The surface covered by the binder belonged to a putative lyase from Betaproteobacteria, represented by a sequence that may be a single domain. It combined a helical face, where hydrophobic side chains lay among charged ones, with neighbouring loop and strand residues. The starting minibinder, 86 residues long, met it mainly through its third and fourth helices. All structures and binding effects described here were inferred by computation, and none was observed experimentally.

Target sequence: MKSTIIRHHHTALICSDYTVSKKFYTEILGFTVLAEHYRAERLSYKLDLGIGQDYVLELFSFPNPPPRVSYPAEACGLRHIAFVVENPAAWREQLLQQNVVCEDLRVDEFTGKTFFFIRDPDDLPIEFYEV

Starting binder sequence: QSEEEIRRSIDRIFRRLRKLGLPSPEDVRRFENARAKMDPDSFAFFLYMMARRLQRELPPGDEDGEIVEEALEELRRLIRELDEQQ

Backbone model:
Amino acid sequence: MKSTIIRHHHTALICSDYTVSKKFYTEILGFTVLAEHYRAERLSYKLDLGIGQDYVLELFSFPNPPPRVSYPAEACGLRHIAFVVENPAAWREQLLQQNVVCEDLRVDEFTGKTFFFIRDPDDLPIEFYEV
Amino acid sequence: QSEEEIRRSIDRIFRRLRKLGLPSPEDVRRFENARAKMDPDSFAFFLYMMARRLQRELPPGDEDGEIVEEALEELRRLIRELDEQQ
């Protein structure tokens, strides 16, 4: 029997502070909480986040995780995550109104589509790219 | 903690960062805008994100790093307290 990859399921993130990161992803970026699990013995959360009901991010907390390495060297591994939005300029304006620091809107010279970056609470670059 | 007490704490933290010379003129403008427009929960979160960025800009082992880390700890406590009140 043959089996193949069908689609992306989710990406997992580690955060240094659960309350801060949950607020960022749910209240600022608008992701939906699909499930939340707390292990009191380990002081650890697992948060499943979706776009609507479509599962896309898994957020883990751990006590005192090492910070990610992005400055000034490029560490191997996941460099950033990206999401599609219908209008990056309008989305950027919405985030600016919430006082989120947003990089400049740029145009991909190969596709003609617009995009820009922000950083999450742990300095993970997040890209928003035109549908 | 009252809204007034939280705002005073946030102002105190930002003043401490300013004394270190860390916030840029653009950062000061953004802080003042947030101060005028945001509720305390959003304002605490804003300063936390700014302080994290400023921390990343410090050289390793910089003396100011301890002061920035103390600011981040205080802001984390404020954010958790505000979250628990909801």

The first variant combined R76Q and D83E in binder helix 4, and predicted affinity fell. R76 had rested against target D17, and D83 against target T19, but the variant could not be placed reliably. Losing a positive charge beside an aspartate may have mattered, although the two replacements were not separated. The starting sequence remained the working design.

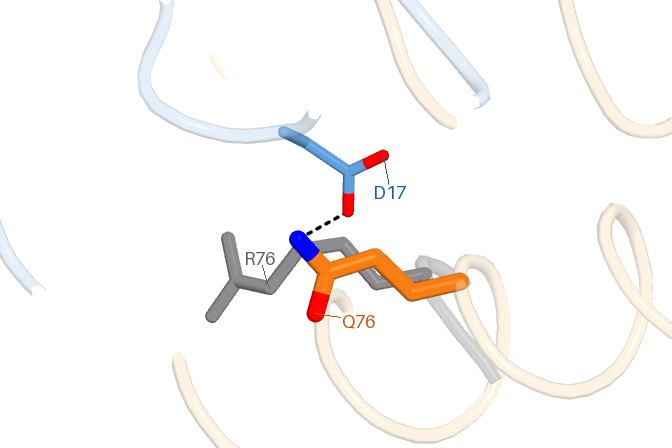
R76Q beside target D17, with the old side chain in gray, the new one in orange and target residues in blue. Throughout, dashed lines are the polar contacts of just the one model drawn; the text goes by what most predictions agree on, which may be fewer bonds.

With F45E, in helix 3, predicted binding was greatly reduced. The phenylalanine had lain against target V20, K23, F24 and I28, whereas the glutamate left no dependable model of the complex. A carboxylate is costly to bury and was probably a poor substitute for a ring on this largely nonpolar patch.

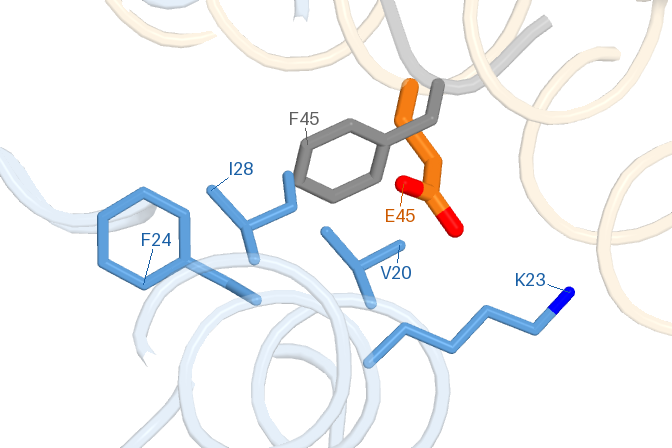
F45E with target V20, K23, F24 and I28.

A34V in helix 2 and M38L in the following loop left predicted binding essentially unchanged. A34 had grazed target N99 and M38 had leaned on it, while neither new residue kept a consistent contact. These peripheral interactions therefore seemed dispensable. The pair was not retained.

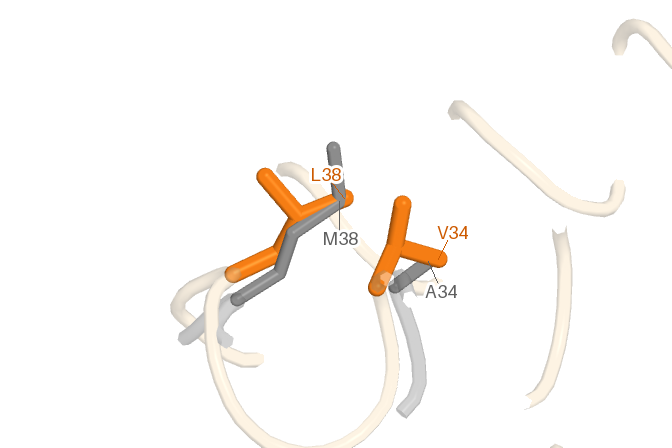
M38L and A34V, with the old binder superposed on the new pose and no target residue close enough to draw.

Predicted affinity rose with R56F, in helix 3. The arginine had formed a salt bridge with target D123 but also sat near the like charge of target R119. Phenylalanine lay against target D122 and D123, and binder R52 gained a hydrogen bond to target S16. Relief of repulsion, with contact preserved by the ring, plausibly outweighed the lost salt bridge. This variant became the working design.

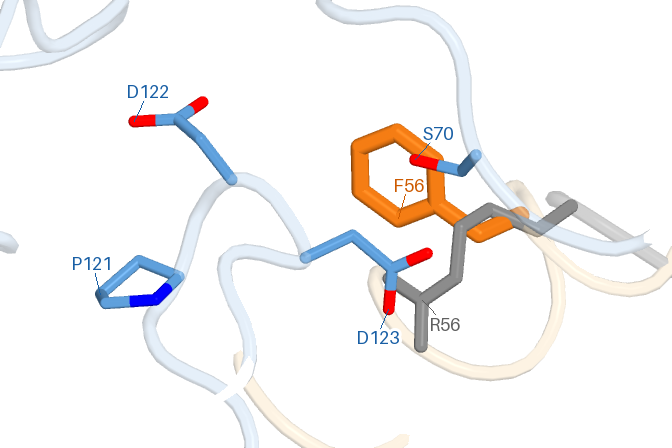
R56F with target S70, P121, D122 and D123.

The predicted effect of A34H with F46H was neutral. Both original residues had touched target N99. H34 now hydrogen-bonded to target Q97 and N99, H46 bonded to the backbone of target Q98, and binder D27, R30 and F31 also reached the target. Such polar contacts may merely have replaced bonds to water, and the pair was not kept.

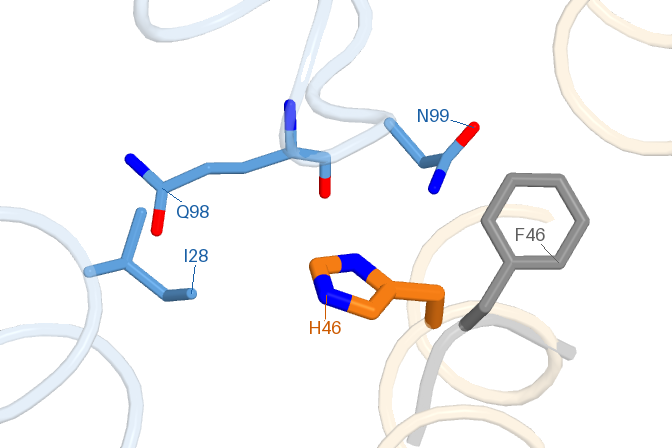
F46H with target I28, Q98 and N99.

L22V, in a binder loop, made no appreciable difference to predicted affinity. Neither side chain engaged the target consistently, and the working design kept its leucine.

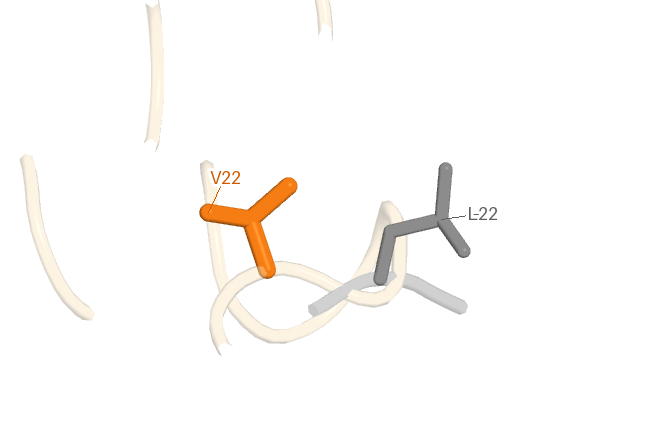
L22V, with the old binder overlaid on the new pose and no target residue within drawing range.

When F45I was combined with R52S, predicted affinity fell steeply. Besides exchanging the ring for a smaller, branched group, this removed an arginine that had hydrogen-bonded to target S16 and the backbone of target P121 and paired with target D122. Serine has neither that reach nor that charge. No trustworthy pose emerged, and either replacement could have been responsible.

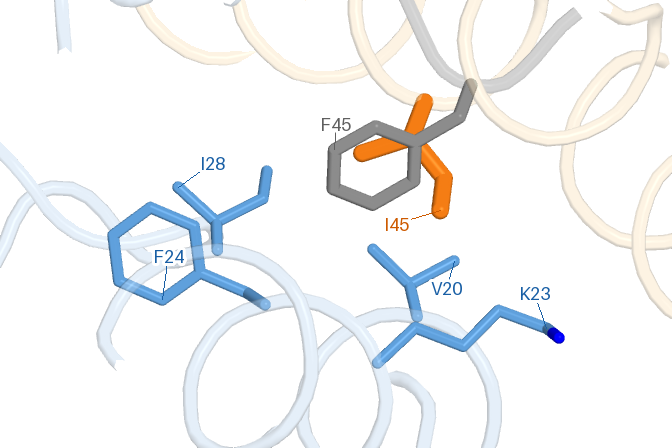
F45I with target V20, K23, F24 and I28.

M49P had a strongly negative predicted effect. Methionine had fitted against target F24 and P121, and the variant's placement was uncertain. Proline lacks both a long side chain and a backbone amide hydrogen, so it probably removed this packing while also distorting helix 3.

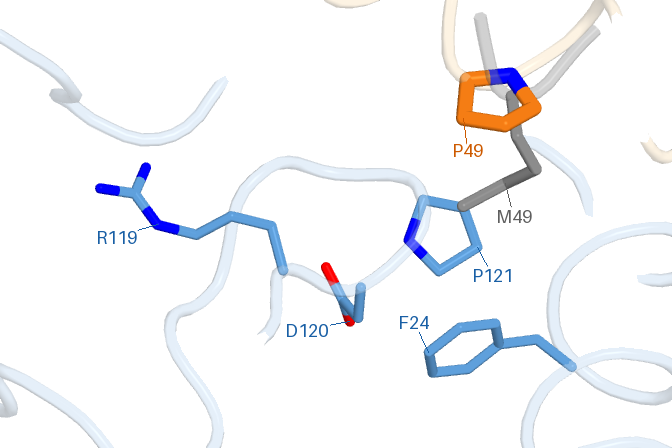
M49P with target F24, R119, D120 and P121, the variant superposed on the earlier design's pose.

Predicted binding was also much reduced by F45V. Valine still touched target K23 but no longer reached target V20, F24 or I28, and binder R53 lost contact with target V101. Hydrophobicity alone thus appeared insufficient at position 45, where the size and flat face of the ring probably mattered.

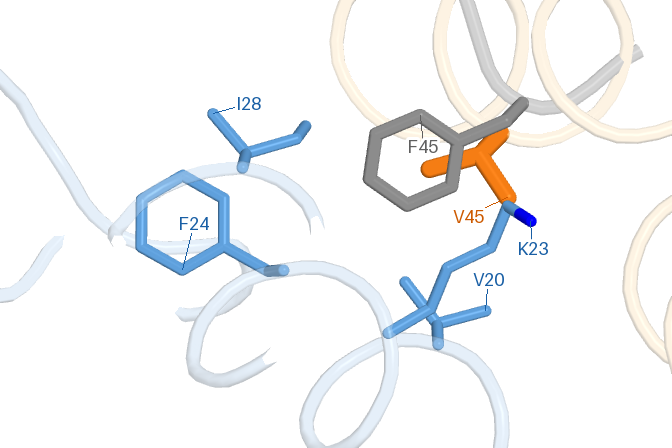
F45V with target V20, K23, F24 and I28.

R53L, in helix 3, lowered predicted affinity sharply. Leucine preserved the arginine's contact with target V101 and added one with target R119, while binder F31 reached target N99. The contacts did not explain the loss, though the result suggested a role for arginine's length or polar tip.

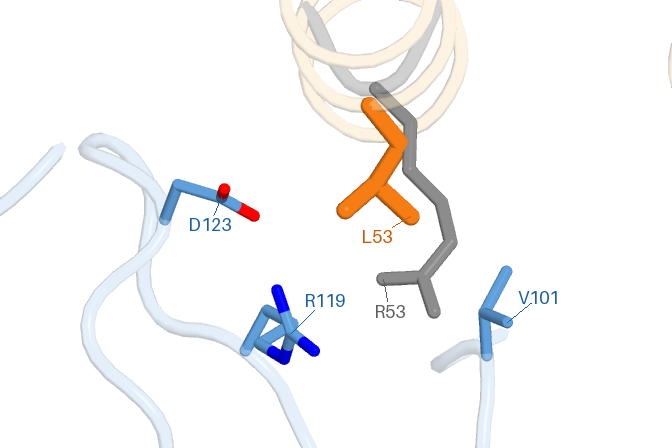
R53L with target V101, R119 and D123.

P40L together with I79L improved predicted binding. Position 40, in helix 3, had no persistent target contact in either form. In helix 4, I79 had rested on target V20, whereas L79 only brushed target T19 and V20. The gain was not evident from these contacts and might have reflected leucine's greater preference for helices. Both replacements entered the working design.

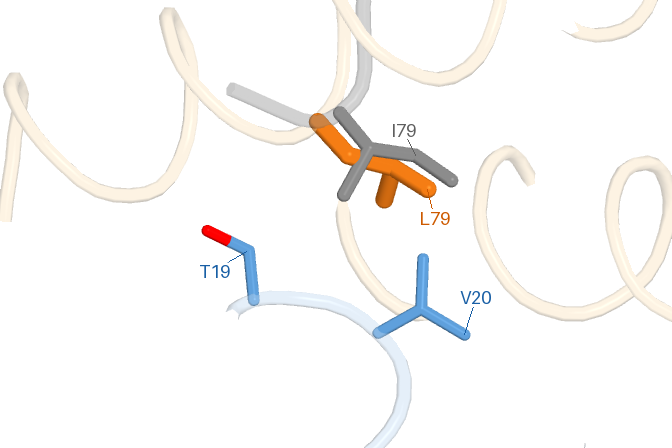
I79L with target T19 and V20.

For F45V with R76F, the predicted effect was strongly negative, and the complex could not be modelled with confidence. The variant gave up both the ring on the target's hydrophobic patch and the positive charge beside target D17. Because F45V had already been damaging alone, little could be concluded about R76F.

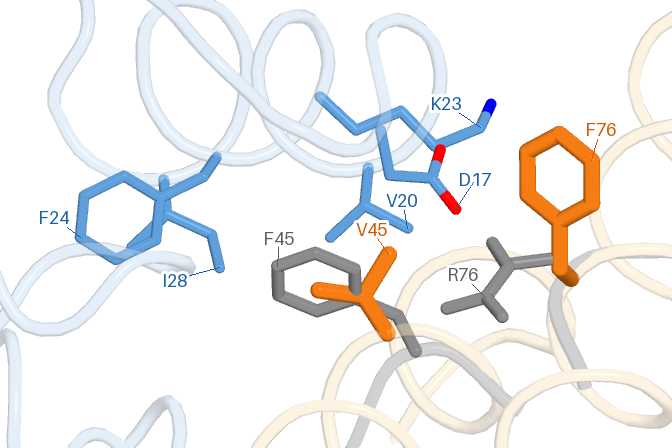
F45V and R76F with target D17, V20, K23, F24 and I28.

S42Y and Y48I, both in helix 3, produced a large fall in predicted affinity. Serine had only skimmed target K23, while Y42 lay against target K23 and E27 and hydrogen-bonded to the latter. I48 kept the contact that Y48 had made with target V20, and binder F46 and L79 gained contacts with target Q98 and T19, respectively. The added contacts offered no explanation, and the cost could not be assigned to either replacement.

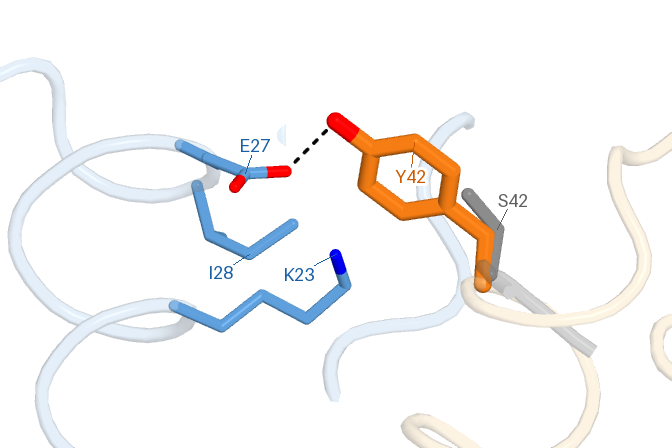
S42Y with target K23, E27 and I28.

Predicted binding stayed about the same with K19E, in binder helix 1. Neither residue held a contact with the target, which probably explained the tolerance of a charge reversal. It was not carried forward.

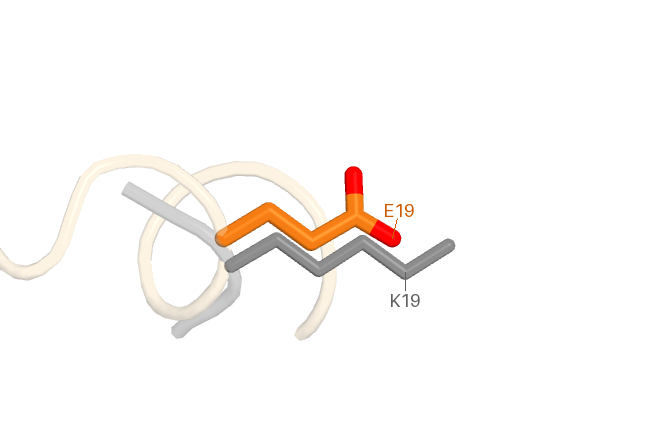
K19E, with no target residue near enough to show.

Combining R53S with R76N greatly reduced predicted binding. Serine lost the light contact of R53 with target V101, while asparagine hydrogen-bonded to target D17, against which R76 had rested. That bond evidently did not compensate for the exchange of two long, charged side chains for short, neutral ones, though their separate effects were unresolved.

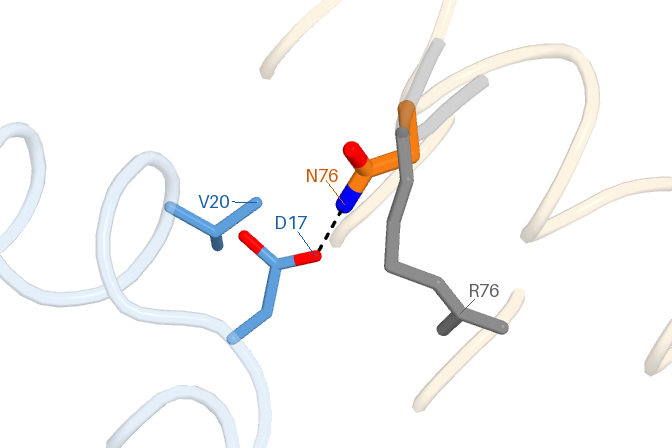
R76N with target D17 and V20.

With L54I in helix 3 and G65A in helix 4, predicted affinity rose substantially. Neither position contacted the target steadily before or after, yet the pose shifted. Binder M49 gained contacts with target N99 and V100, and binder R52 hydrogen-bonded to the backbone of target D120. Binder M38 and F46 left target N99, and binder F45 left target V20. Alanine favors helices more than glycine does, and isoleucine may have altered internal packing, so the benefit was probably indirect. Both were adopted into the working design, their individual contributions unknown.

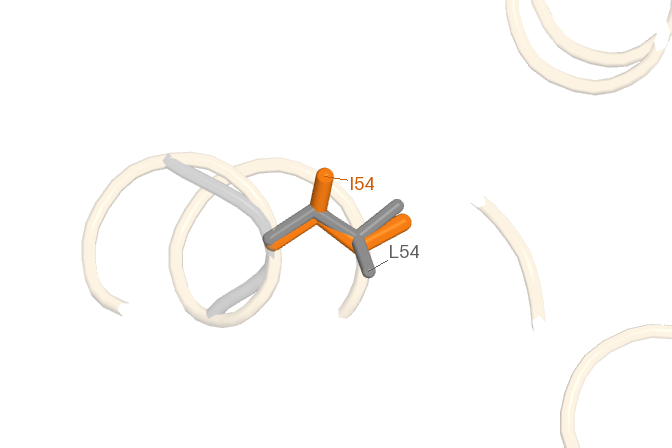
L54I, with the old binder superposed on the new pose and no target residue close enough to draw.

L79E caused predicted affinity to drop markedly. Leucine had by then settled against target K23, but glutamate made no lasting contact, despite its opposite charge. The pose moved again: binder M49 traded target N99 and V100 for target P121, binder R52 lost its bond to target D120, and binder F45 and F46 regained their earlier contacts. A nonpolar side chain here apparently helped to hold the newer arrangement.

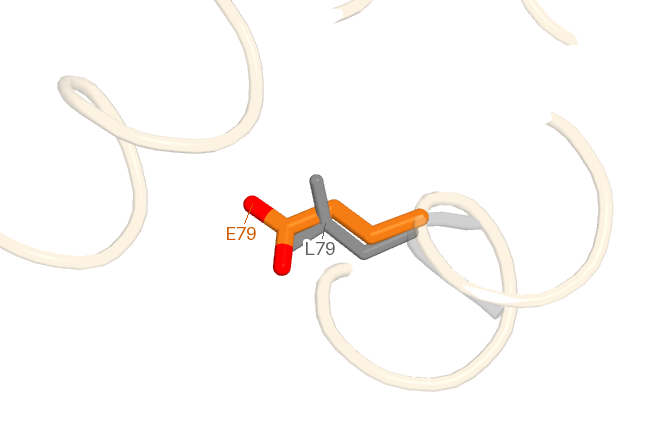
L79E, with the old binder overlaid on the new pose and no target residue within drawing range.

The predicted effect of Y48W with R53M was heavily negative, and no reliable pose was obtained. Y48 had lain against target V20, while R53 touched target V101 and now also hydrogen-bonded to target N99. Methionine could not readily reproduce that bond, and the bulkier tryptophan may have crowded the interface.

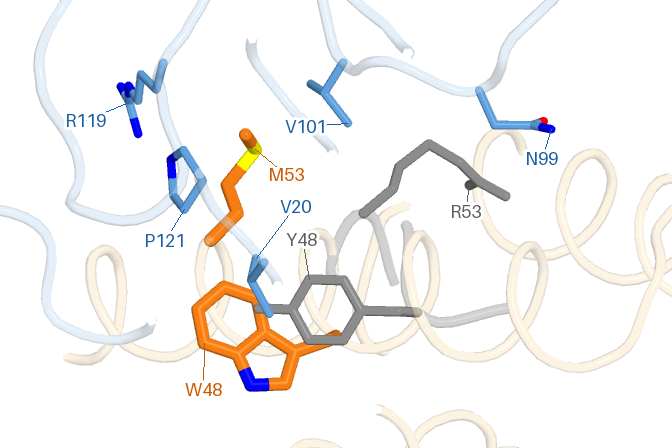
Y48W and R53M with target V20, N99, V101, R119 and P121.

Pairing Y48W with R53L likewise left predicted binding far weaker and the placement uncertain. The same contacts with target V20, N99 and V101 were at stake, and leucine had no polar group to offer. Since R53L had been harmful alone in an earlier design, the effect of tryptophan remained unresolved.

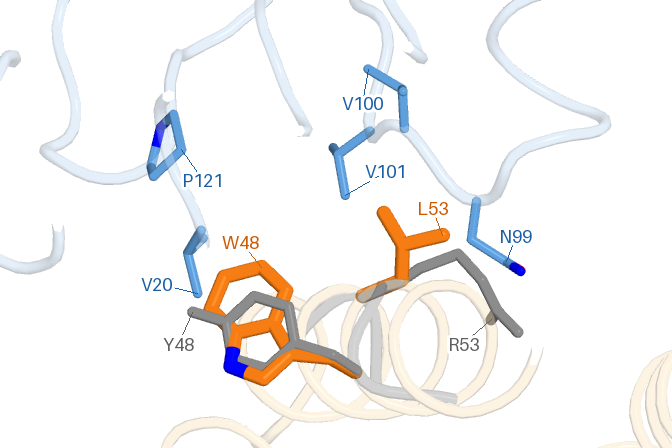
R53L and Y48W with target V20, N99, V100, V101 and P121, the variant superposed on the earlier design's pose.

The best design overall carried P40L, L54I, R56F, G65A and I79L. Its interface was modelled with confidence, and its predicted binding was greatly improved over the start.

Final binder sequence: QSEEEIRRSIDRIFRRLRKLGLPSPEDVRRFENARAKMDLDSFAFFLYMMARRIQFELPPGDEDAEIVEEALEELRRLLRELDEQQ

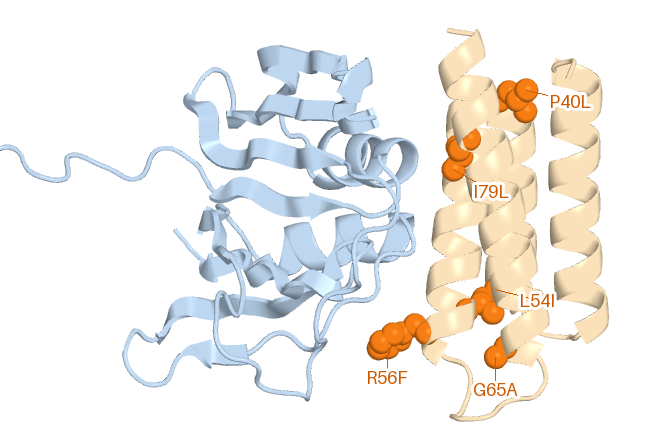
The final complex, with the target in pale blue, the binder in pale orange and side chains that differ from the start as orange spheres.

Taken together, the predictions favored a hydrophobic centre on binder helix 3, with F45 against target K23 and I28, and M49 against target F24, N99 and V100. They favored arginine at binder position 53, reaching target N99 and V101, phenylalanine over arginine at 56, finally also beside target V101, and a nonpolar residue at 79 against target K23. Binder Y48 on target V20, R52 at the backbone of target D120, and R76 beside target D17 and V20 also appeared worth keeping, although each was replaced only in combination. Salt bridges from binder D41 to target K23 and from binder R80 to target D17 bordered the site but were never varied.

The predictions argued against a small or acidic residue at binder position 45, proline at 49, leucine at 53 and glutamate at 79. Extra polar contacts at the rim brought no predicted gain, whereas replacements away from the interface, which may have changed how the helices were presented, accompanied the largest one.